# Shaping a Nanobody Against Ribosome-Binding Factor A

Our target is ribosome-binding factor A from Bacteroidota, a protein that helps the small ribosomal subunit mature. The site spans β-strands, an adjoining loop and nearby helices, mixing hydrophobic and acidic side chains.

Target sequence: MYTKRQNKVSRMLQKEMALIFQSSGLSIRKEIMITVSLVRVSPDLSIAKVYLSIFAVGLEPLSSAAMEIKETALKEVNRHTIELRKKLAARVRNQLKAVPQIKFFLDDSIDYDENIENLINLK

Starting binder, a 122-residue nanobody: EVQLLESGGGEVQPGGSLRLSCAASGFTLGYYMMSWYRQAPGKQREWVSTISIGGITFYAESVKGRFTISRDNAKNTLYLQMSSLRAEDTAVYYCAKVRRSPGGPPTYQVSWGQGTLVTVKP

A model of the two together, with the target as the first chain:
Amino acid sequence: MYTKRQNKVSRMLQKEMALIFQSSGLSIRKEIMITVSLVRVSPDLSIAKVYLSIFAVGLEPLSSAAMEIKETALKEVNRHTIELRKKLAARVRNQLKAVPQIKFFLDDSIDYDENIENLINLK
Amino acid sequence: EVQLLESGGGEVQPGGSLRLSCAASGFTLGYYMMSWYRQAPGKQREWVSTISIGGITFYAESVKGRFTISRDNAKNTLYLQMSSLRAEDTAVYYCAKVRRSPGGPPTYQVSWGQGTLVTVKP
């Protein structure tokens, strides 16, 4: 169950990360679209899980080729975690005392336990 | 028990519109990636549209600008609004619930509905 502060920070980080992806050219590339689906921040605000929706244009979405492209794109985003976190810090430094560590995941890997309802309903 | 029930298919003239519905039961629709697929006679099933868990929509190039996927989480229902219909859109349309397979290699598990027939008259 998420606190009001966790929800507020998660929505703010979702917005700011989406803008960072758009401005850095990571949001839409030839044959790949990457968008931020949601952000899930820990109770102490130290870790933010950023769930990405990745779409491989021109491929059947459920094919193994599309899955490979999604996994490769995720690995590439994770290689830029330090840079992306620095950009996030610059955008939110007046709103947060400390910027959380960032981890990127595919949104089709999100946990479906009893608490998933609160995460999805934040949208 | 997971069930997907498509409805709203029928006969329509070229240029016409139809709205397909997919009523979901046995699961919460908004927690999953949901897709529409179609299969014309004698052809392989082809992807039409997807809505992600976060509500982001994607379309096959052949339907972009003409079809709109949406969902109503309160009604647990997925929709496909089709407009400017063409003869080549004639097919059985399937609703699909997609989840990542737990454990092992990254693959998808797909649950299919029974389909609803859309016929666009020549």

Every structure and binding outcome here is a computed prediction, and none comes from an experiment. Numbering runs sequentially along each chain, without an antibody scheme. Substitutions are always in the binder, and each mutant is compared with the reference, the best design so far.

## P106S

Does P106S raise, lower or preserve predicted binding?

Prediction: It preserves it. In CDR3, Pro106 rests against the target's Met67, whereas serine only grazes Met67 and Glu71. Neither that packing nor proline's rigidity seems essential. The starting design remains the reference.

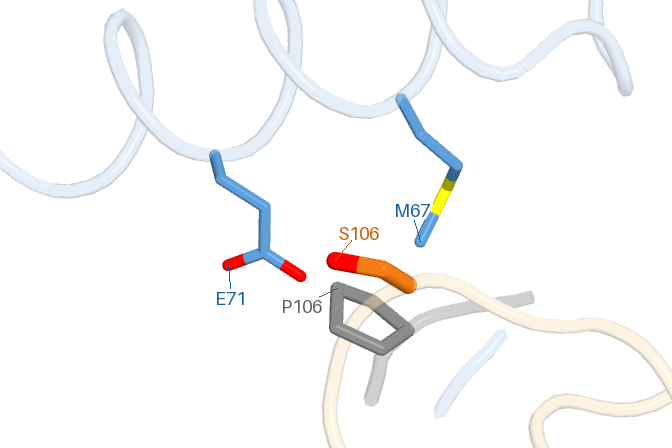
P106S beside target Met67 and Glu71, with the old side chain gray, the new one orange and target residues blue. In every panel, a dashed line is a polar contact in that particular model; some don't hold up in repeat predictions, and the text doesn't count them.

## I53P+R100D

Before I put I53P+R100D on the order sheet, is it expected to hurt binding?

Prediction: Yes, binding suffers badly. Ile53 in CDR2 touches target Ile110. Arg100 in CDR3 lies against target Met67, Asp108 and Ser109, forming salt bridges with Glu71 and Asp108. The mutant cannot be placed reliably. Aspartate probably repels those acids, and proline may distort CDR2, but their effects cannot be separated.

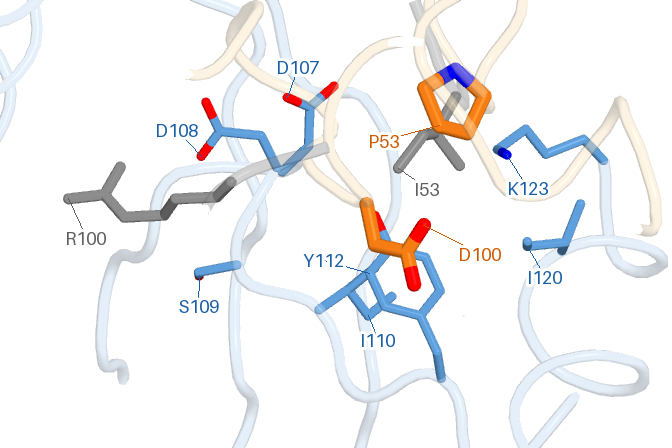
I53P+R100D laid onto the reference pose, near target Asp107, Asp108, Ser109 and Ile110.

## S52H+F58V

In which direction does S52H+F58V shift computed affinity?

Prediction: Downward; affinity likely drops. In CDR2, Ser52 skims target Ser37, Ser53 and Asp107, while Phe58 meets target Phe55. No dependable pose emerges for the mutant. Histidine may crowd the strands, though this pair cannot tell us which substitution is responsible.

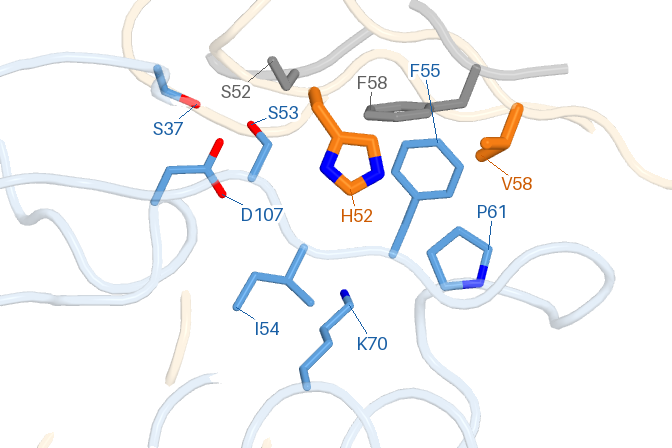
S52H+F58V with target Ser37, Ser53, Phe55 and Asp107.

## Y31H

Does Y31H strengthen, weaken or preserve modelled binding?

Prediction: It strengthens it. Histidine keeps this CDR1 position against target Tyr112, and the binder's neighboring Tyr32 gains a hydrogen bond to target Asp113. Perhaps the smaller ring lets the loop settle more comfortably. Y31H becomes the reference.

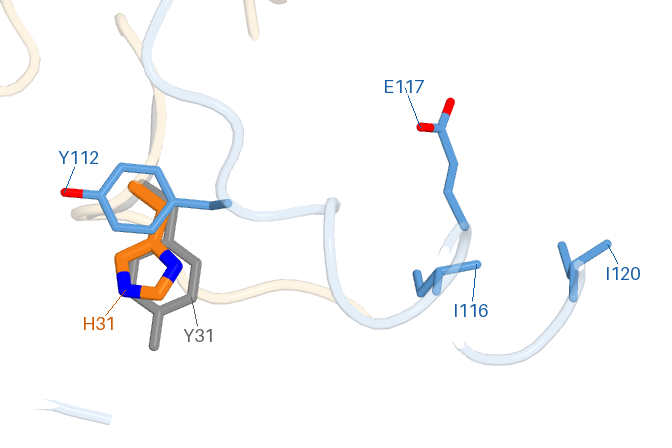
Y31H with target Tyr112, Ile116, Glu117 and Ile120.

## Y32K+T50D

Would you expect Y32K+T50D to hurt binding?

Prediction: Yes, severely. Tyr32 in CDR1 hydrogen-bonds to target Asp113, and Thr50 in CDR2 brushes target Pro61. With both replaced, the binder's placement becomes uncertain. Lysine might seem suited to an acidic neighbor, but losing the ring, or burying aspartate beside proline, may cost more.

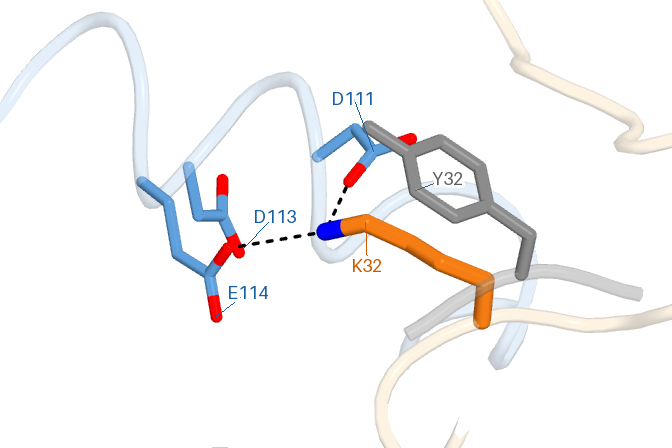
Y32K with target Asp111, Asp113 and Glu114.

## Q109D

Predict the direction in which Q109D shifts affinity: up, down or neither?

Prediction: Neither; affinity is likely unchanged. This CDR3 position makes no lasting target contact as glutamine or aspartate. The bond from binder Tyr32 to target Asp113 disappears without evident cost, suggesting that it is not decisive. The reference still carries only Y31H.

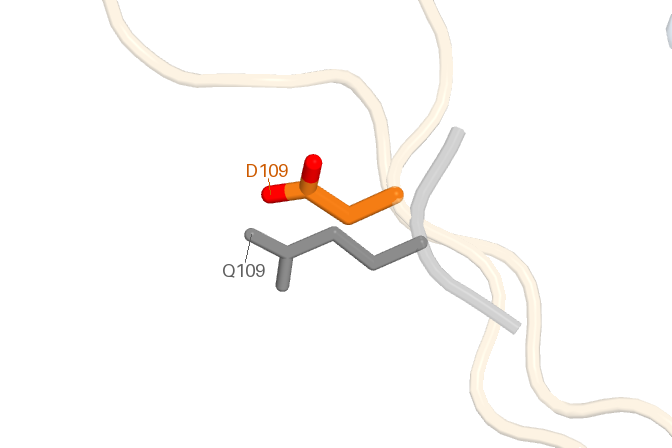
Q109D, with no target residue close enough to draw.

## R100N+Y108L

Does R100N+Y108L raise, lower or preserve computed binding?

Prediction: It lowers it sharply. In CDR3, Arg100 supplies salt bridges, while Tyr108 nestles against target Leu62, Met67 and Asp108 and hydrogen-bonds to Lys70 and Asp108. The mutant has no trustworthy pose. Asparagine lacks the charge and leucine the ring and hydroxyl, so either loss could matter.

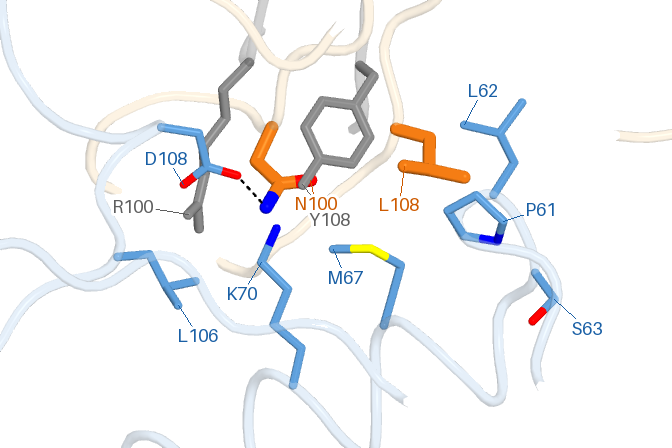
R100N+Y108L with target Leu62, Met67, Lys70 and Asp108.

## H31Y+Y32N

Before H31Y+Y32N goes on an order sheet, does it hurt predicted binding?

Prediction: Yes, binding suffers. In CDR1, the restored Tyr31 keeps target Tyr112 and adds Ile120, but Asn32 loses the bond to target Asp113 and finds no steady partner. Undoing the earlier gain and shortening residue 32 may both contribute.

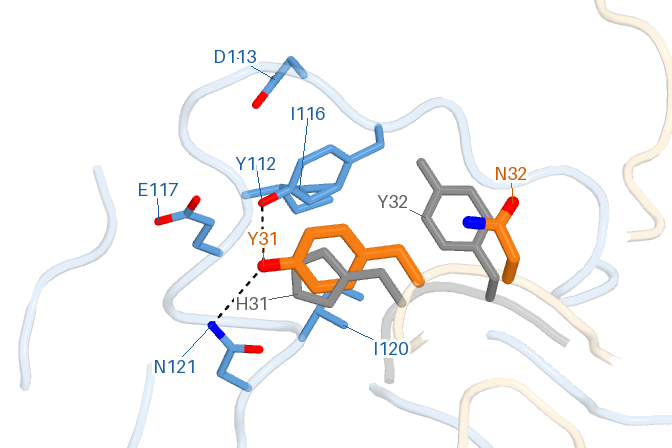
H31Y+Y32N with target Tyr112, Asp113 and Ile120.

## Y108Q

Which way does Y108Q move modelled affinity?

Prediction: Downward; affinity likely drops a long way. This time CDR3's Tyr108 changes alone, and no reliable pose survives. Glutamine can form hydrogen bonds, but it probably cannot replace a broad ring that covers target Leu62 and Met67 while presenting a hydroxyl to polar neighbors.

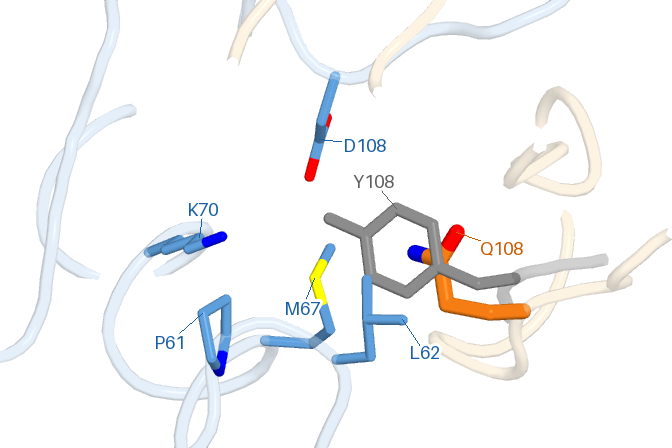
Y108Q with target Leu62, Met67, Lys70 and Asp108.

## H31Y+F58V

Does H31Y+F58V raise, lower or preserve predicted binding?

Prediction: It raises it. Tyr31 in CDR1 still meets target Tyr112, and Val58 in CDR2 still meets target Phe55, but the pose shifts. The binder's Met33 now lies against target Phe55, Pro61 and Leu62. In exchange, binder Trp47 leaves target Phe55, binder Pro106 leaves target Met67, and binder Arg100 loses its bridge to target Glu71.

This new reference differs from the start only by F58V, so valine earns the credit. Its smaller size may let the hydrophobic surfaces fit together better. The earlier S52H+F58V loss now points toward histidine.

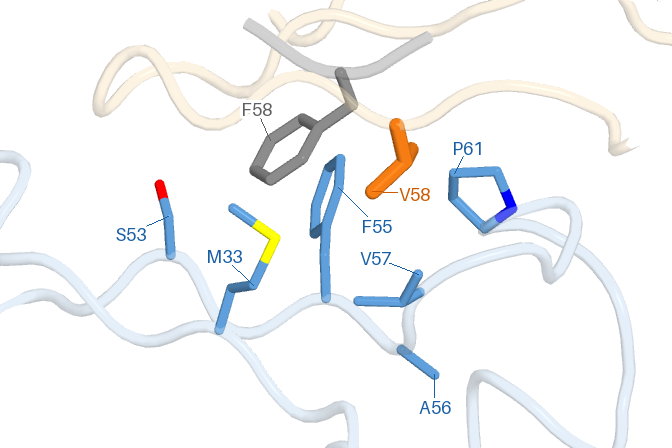
F58V with target Met33, Phe55, Val57 and Pro61.

## I53L+V98D

Should we expect I53L+V98D to hurt binding?

Prediction: Yes, binding suffers greatly. Ile53 in CDR2 now touches target Asp107, and Val98 in CDR3 touches target Leu62. The mutant cannot be positioned with confidence. Pressing a charge against leucine is the likelier problem, although the milder I53L is not tested alone.

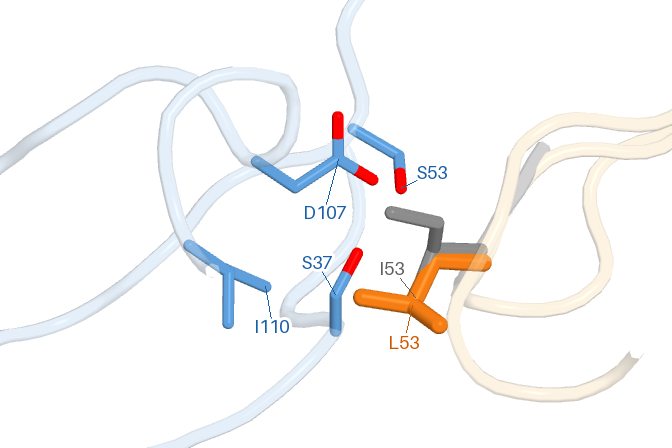
I53L with target Ser37, Ser53, Asp107 and Ile110.

## Y31W+R99Y

In which direction does Y31W+R99Y shift predicted affinity?

Prediction: Downward; affinity likely falls. In CDR1, Trp31 trades target Tyr112 for Ile110. In CDR3, Tyr99 gives up arginine's salt bridge to target Asp113 and makes no stable contact.

The pose moves, bringing binder Tyr37, Ser52 and Ile53 to target Leu62, Asp107 and Asp108, respectively, while binder Met33 loses its hydrophobic patch. The gains apparently fail to cover the losses, and either substitution could be responsible.

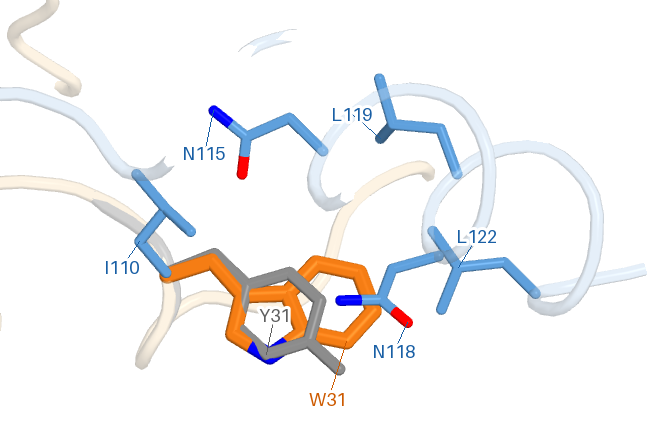
Y31W, with the old binder laid onto the new pose, near target Ile110, Asn115 and Leu119.

## V110F

Does V110F strengthen, weaken or preserve computed binding?

Prediction: It weakens it. Val110 in CDR3 hardly reaches target Leu62, whereas phenylalanine sits against it, and binder Arg100 gains contact with target Ser109. These contacts do not explain the decline, so added packing is no guarantee of improvement.

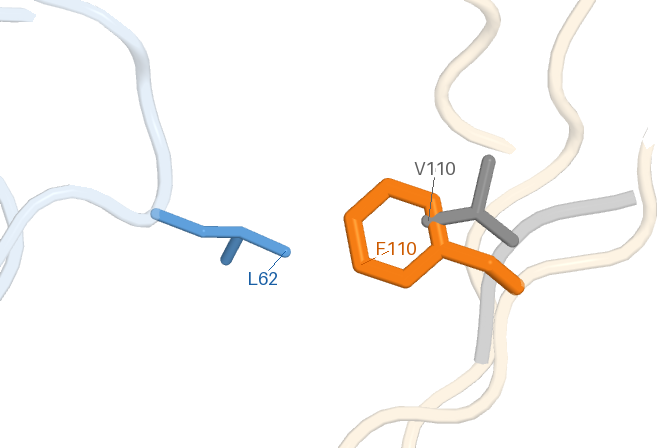
V110F beside target Leu62.

## G54Q

Before I order G54Q, tell me: is it predicted to hurt binding?

Prediction: Yes, substantially. The backbone of Gly54 in CDR2 hydrogen-bonds to target Ser37 and Ser53, and glutamine leaves no convincing pose. Such a close approach to the strands probably depends on glycine's lack of a side chain or its unusual backbone freedom.

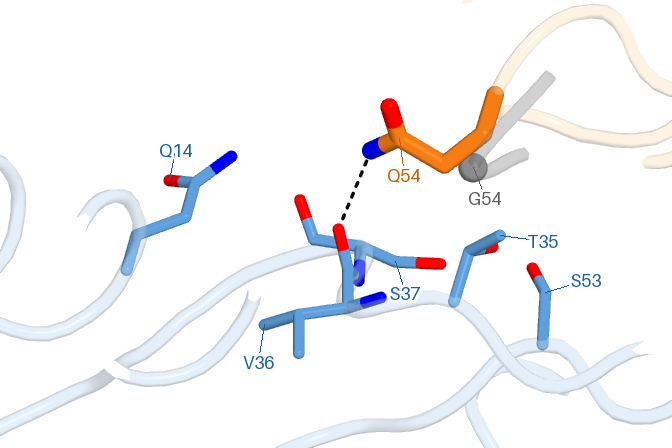
G54Q with target Thr35, Val36, Ser37 and Ser53.

## Y31H+S52G

Which way do you predict Y31H+S52G shifts affinity?

Prediction: Upward; affinity likely rises. His31 keeps CDR1 against target Tyr112. In CDR2, Ser52 hydrogen-bonds to target Ser53 and leans on Phe55, whereas glycine only grazes Phe55. Binder Thr50 also loses touch with that ring.

The contacts do not account for the gain. Y31H helps by itself in the starting design, so glycine may be useful or merely tolerated. Both substitutions join F58V in the reference.

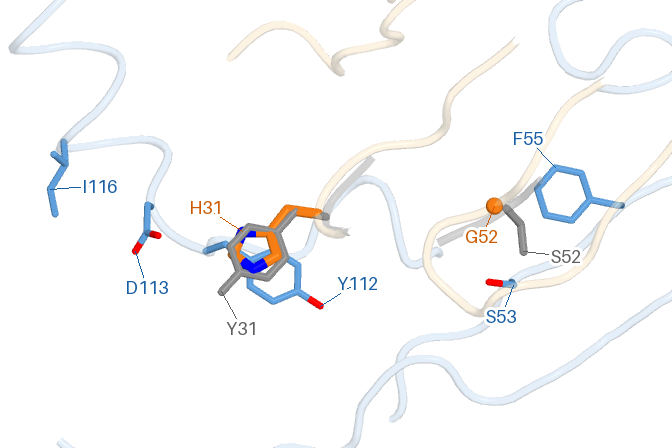
Y31H+S52G with target Ser53, Phe55, Tyr112 and Asp113.

## I53F+V98M

Is I53F+V98M expected to hurt binding?

Prediction: Yes, binding suffers. Phe53 in CDR2 keeps target Asp107 and adds Ser37, while Met98 in CDR3 keeps target Leu62. Binder Pro106 regains target Met67, but binder Met33 loses target Leu62. The longer Met98 may compete for that leucine, though the bulk of Phe53 could also matter.

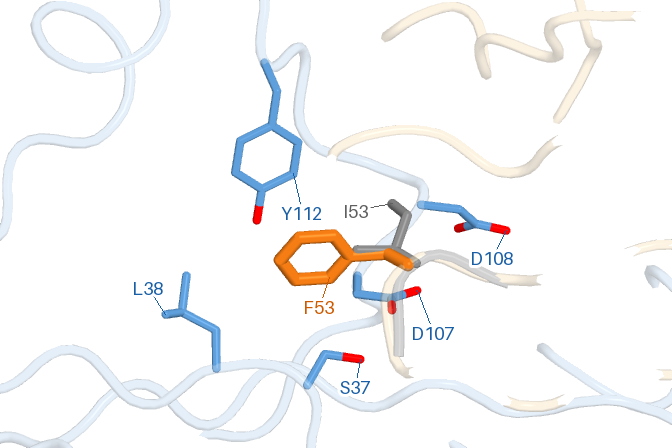
I53F with target Ser37, Leu38 and Asp107.

## T50F+G54L

Does T50F+G54L raise, lower or preserve modelled binding?

Prediction: It lowers it steeply. In CDR2, Phe50 extends threonine's contact with target Pro61 to Phe55 and Leu62. Leu54 exchanges glycine's backbone hydrogen bonds for packing against target Ser37, Leu38 and Ile110.

The binder repositions, and its Met33 leaves the hydrophobic patch for target Asp108, while its Arg100 and Pro106 reach target Glu71 and Met67. Losing Gly54 is a plausible cause, given G54Q, but Phe50 may also displace binder Met33.

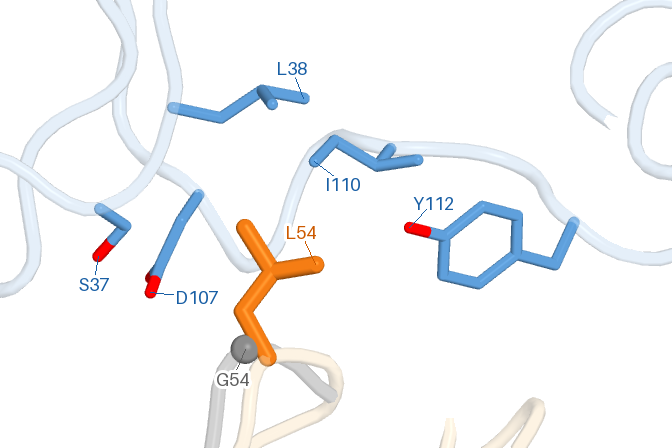
G54L, with the old binder laid onto the new pose, near target Ser37, Leu38 and Ile110.

## Y31H+S52G+F58V

The best design carries Y31H+S52G+F58V. It is predicted to bind far better than the start, and its interface is modelled with confidence.

Final sequence: EVQLLESGGGEVQPGGSLRLSCAASGFTLGHYMMSWYRQAPGKQREWVSTIGIGGITVYAESVKGRFTISRDNAKNTLYLQMSSLRAEDTAVYYCAKVRRSPGGPPTYQVSWGQGTLVTVKP

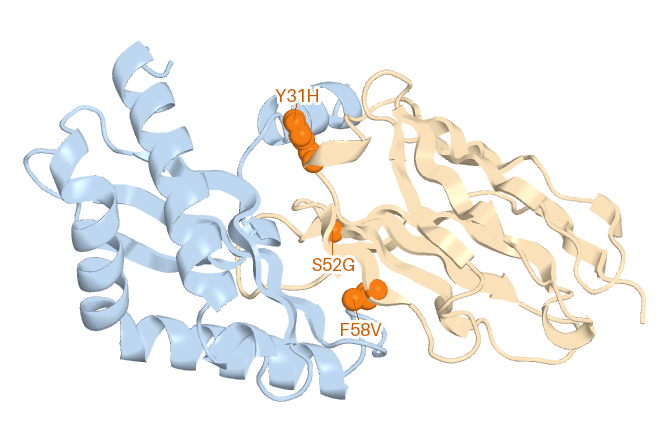
The final complex, with the target pale blue, the binder pale orange and side chains that differ from the start as orange spheres.

So what does this target want from a binder? The predictions favor moderately sized nonpolar side chains over its Phe55, Pro61 and Leu62, supplied by binder Met33, Val58 and Val98, with Thr50 alongside. The framework's Trp47 lies along the target loop from Gly58 to Pro61, and its Tyr37 hydrogen-bonds to target Glu60.

In CDR3, they favor Tyr108, which combines aromatic packing with a hydrogen bond to target Asp108. Binder Arg100 offers that same acid a positive charge, though it is only ever changed alongside another residue. In CDR2, they favor Gly54 against target Ser37 and Ser53, a small residue at 52, and the existing isoleucines at 53 and 56, the latter untested. In CDR1, histidine at 31 suits target Tyr112.

The predictions argue most directly against replacing binder Tyr108 or Gly54, or putting phenylalanine at 110. Paired substitutions also caution against aspartate at binder positions 50, 98 and 100, and against bulk that draws binder Met33 off the hydrophobic patch.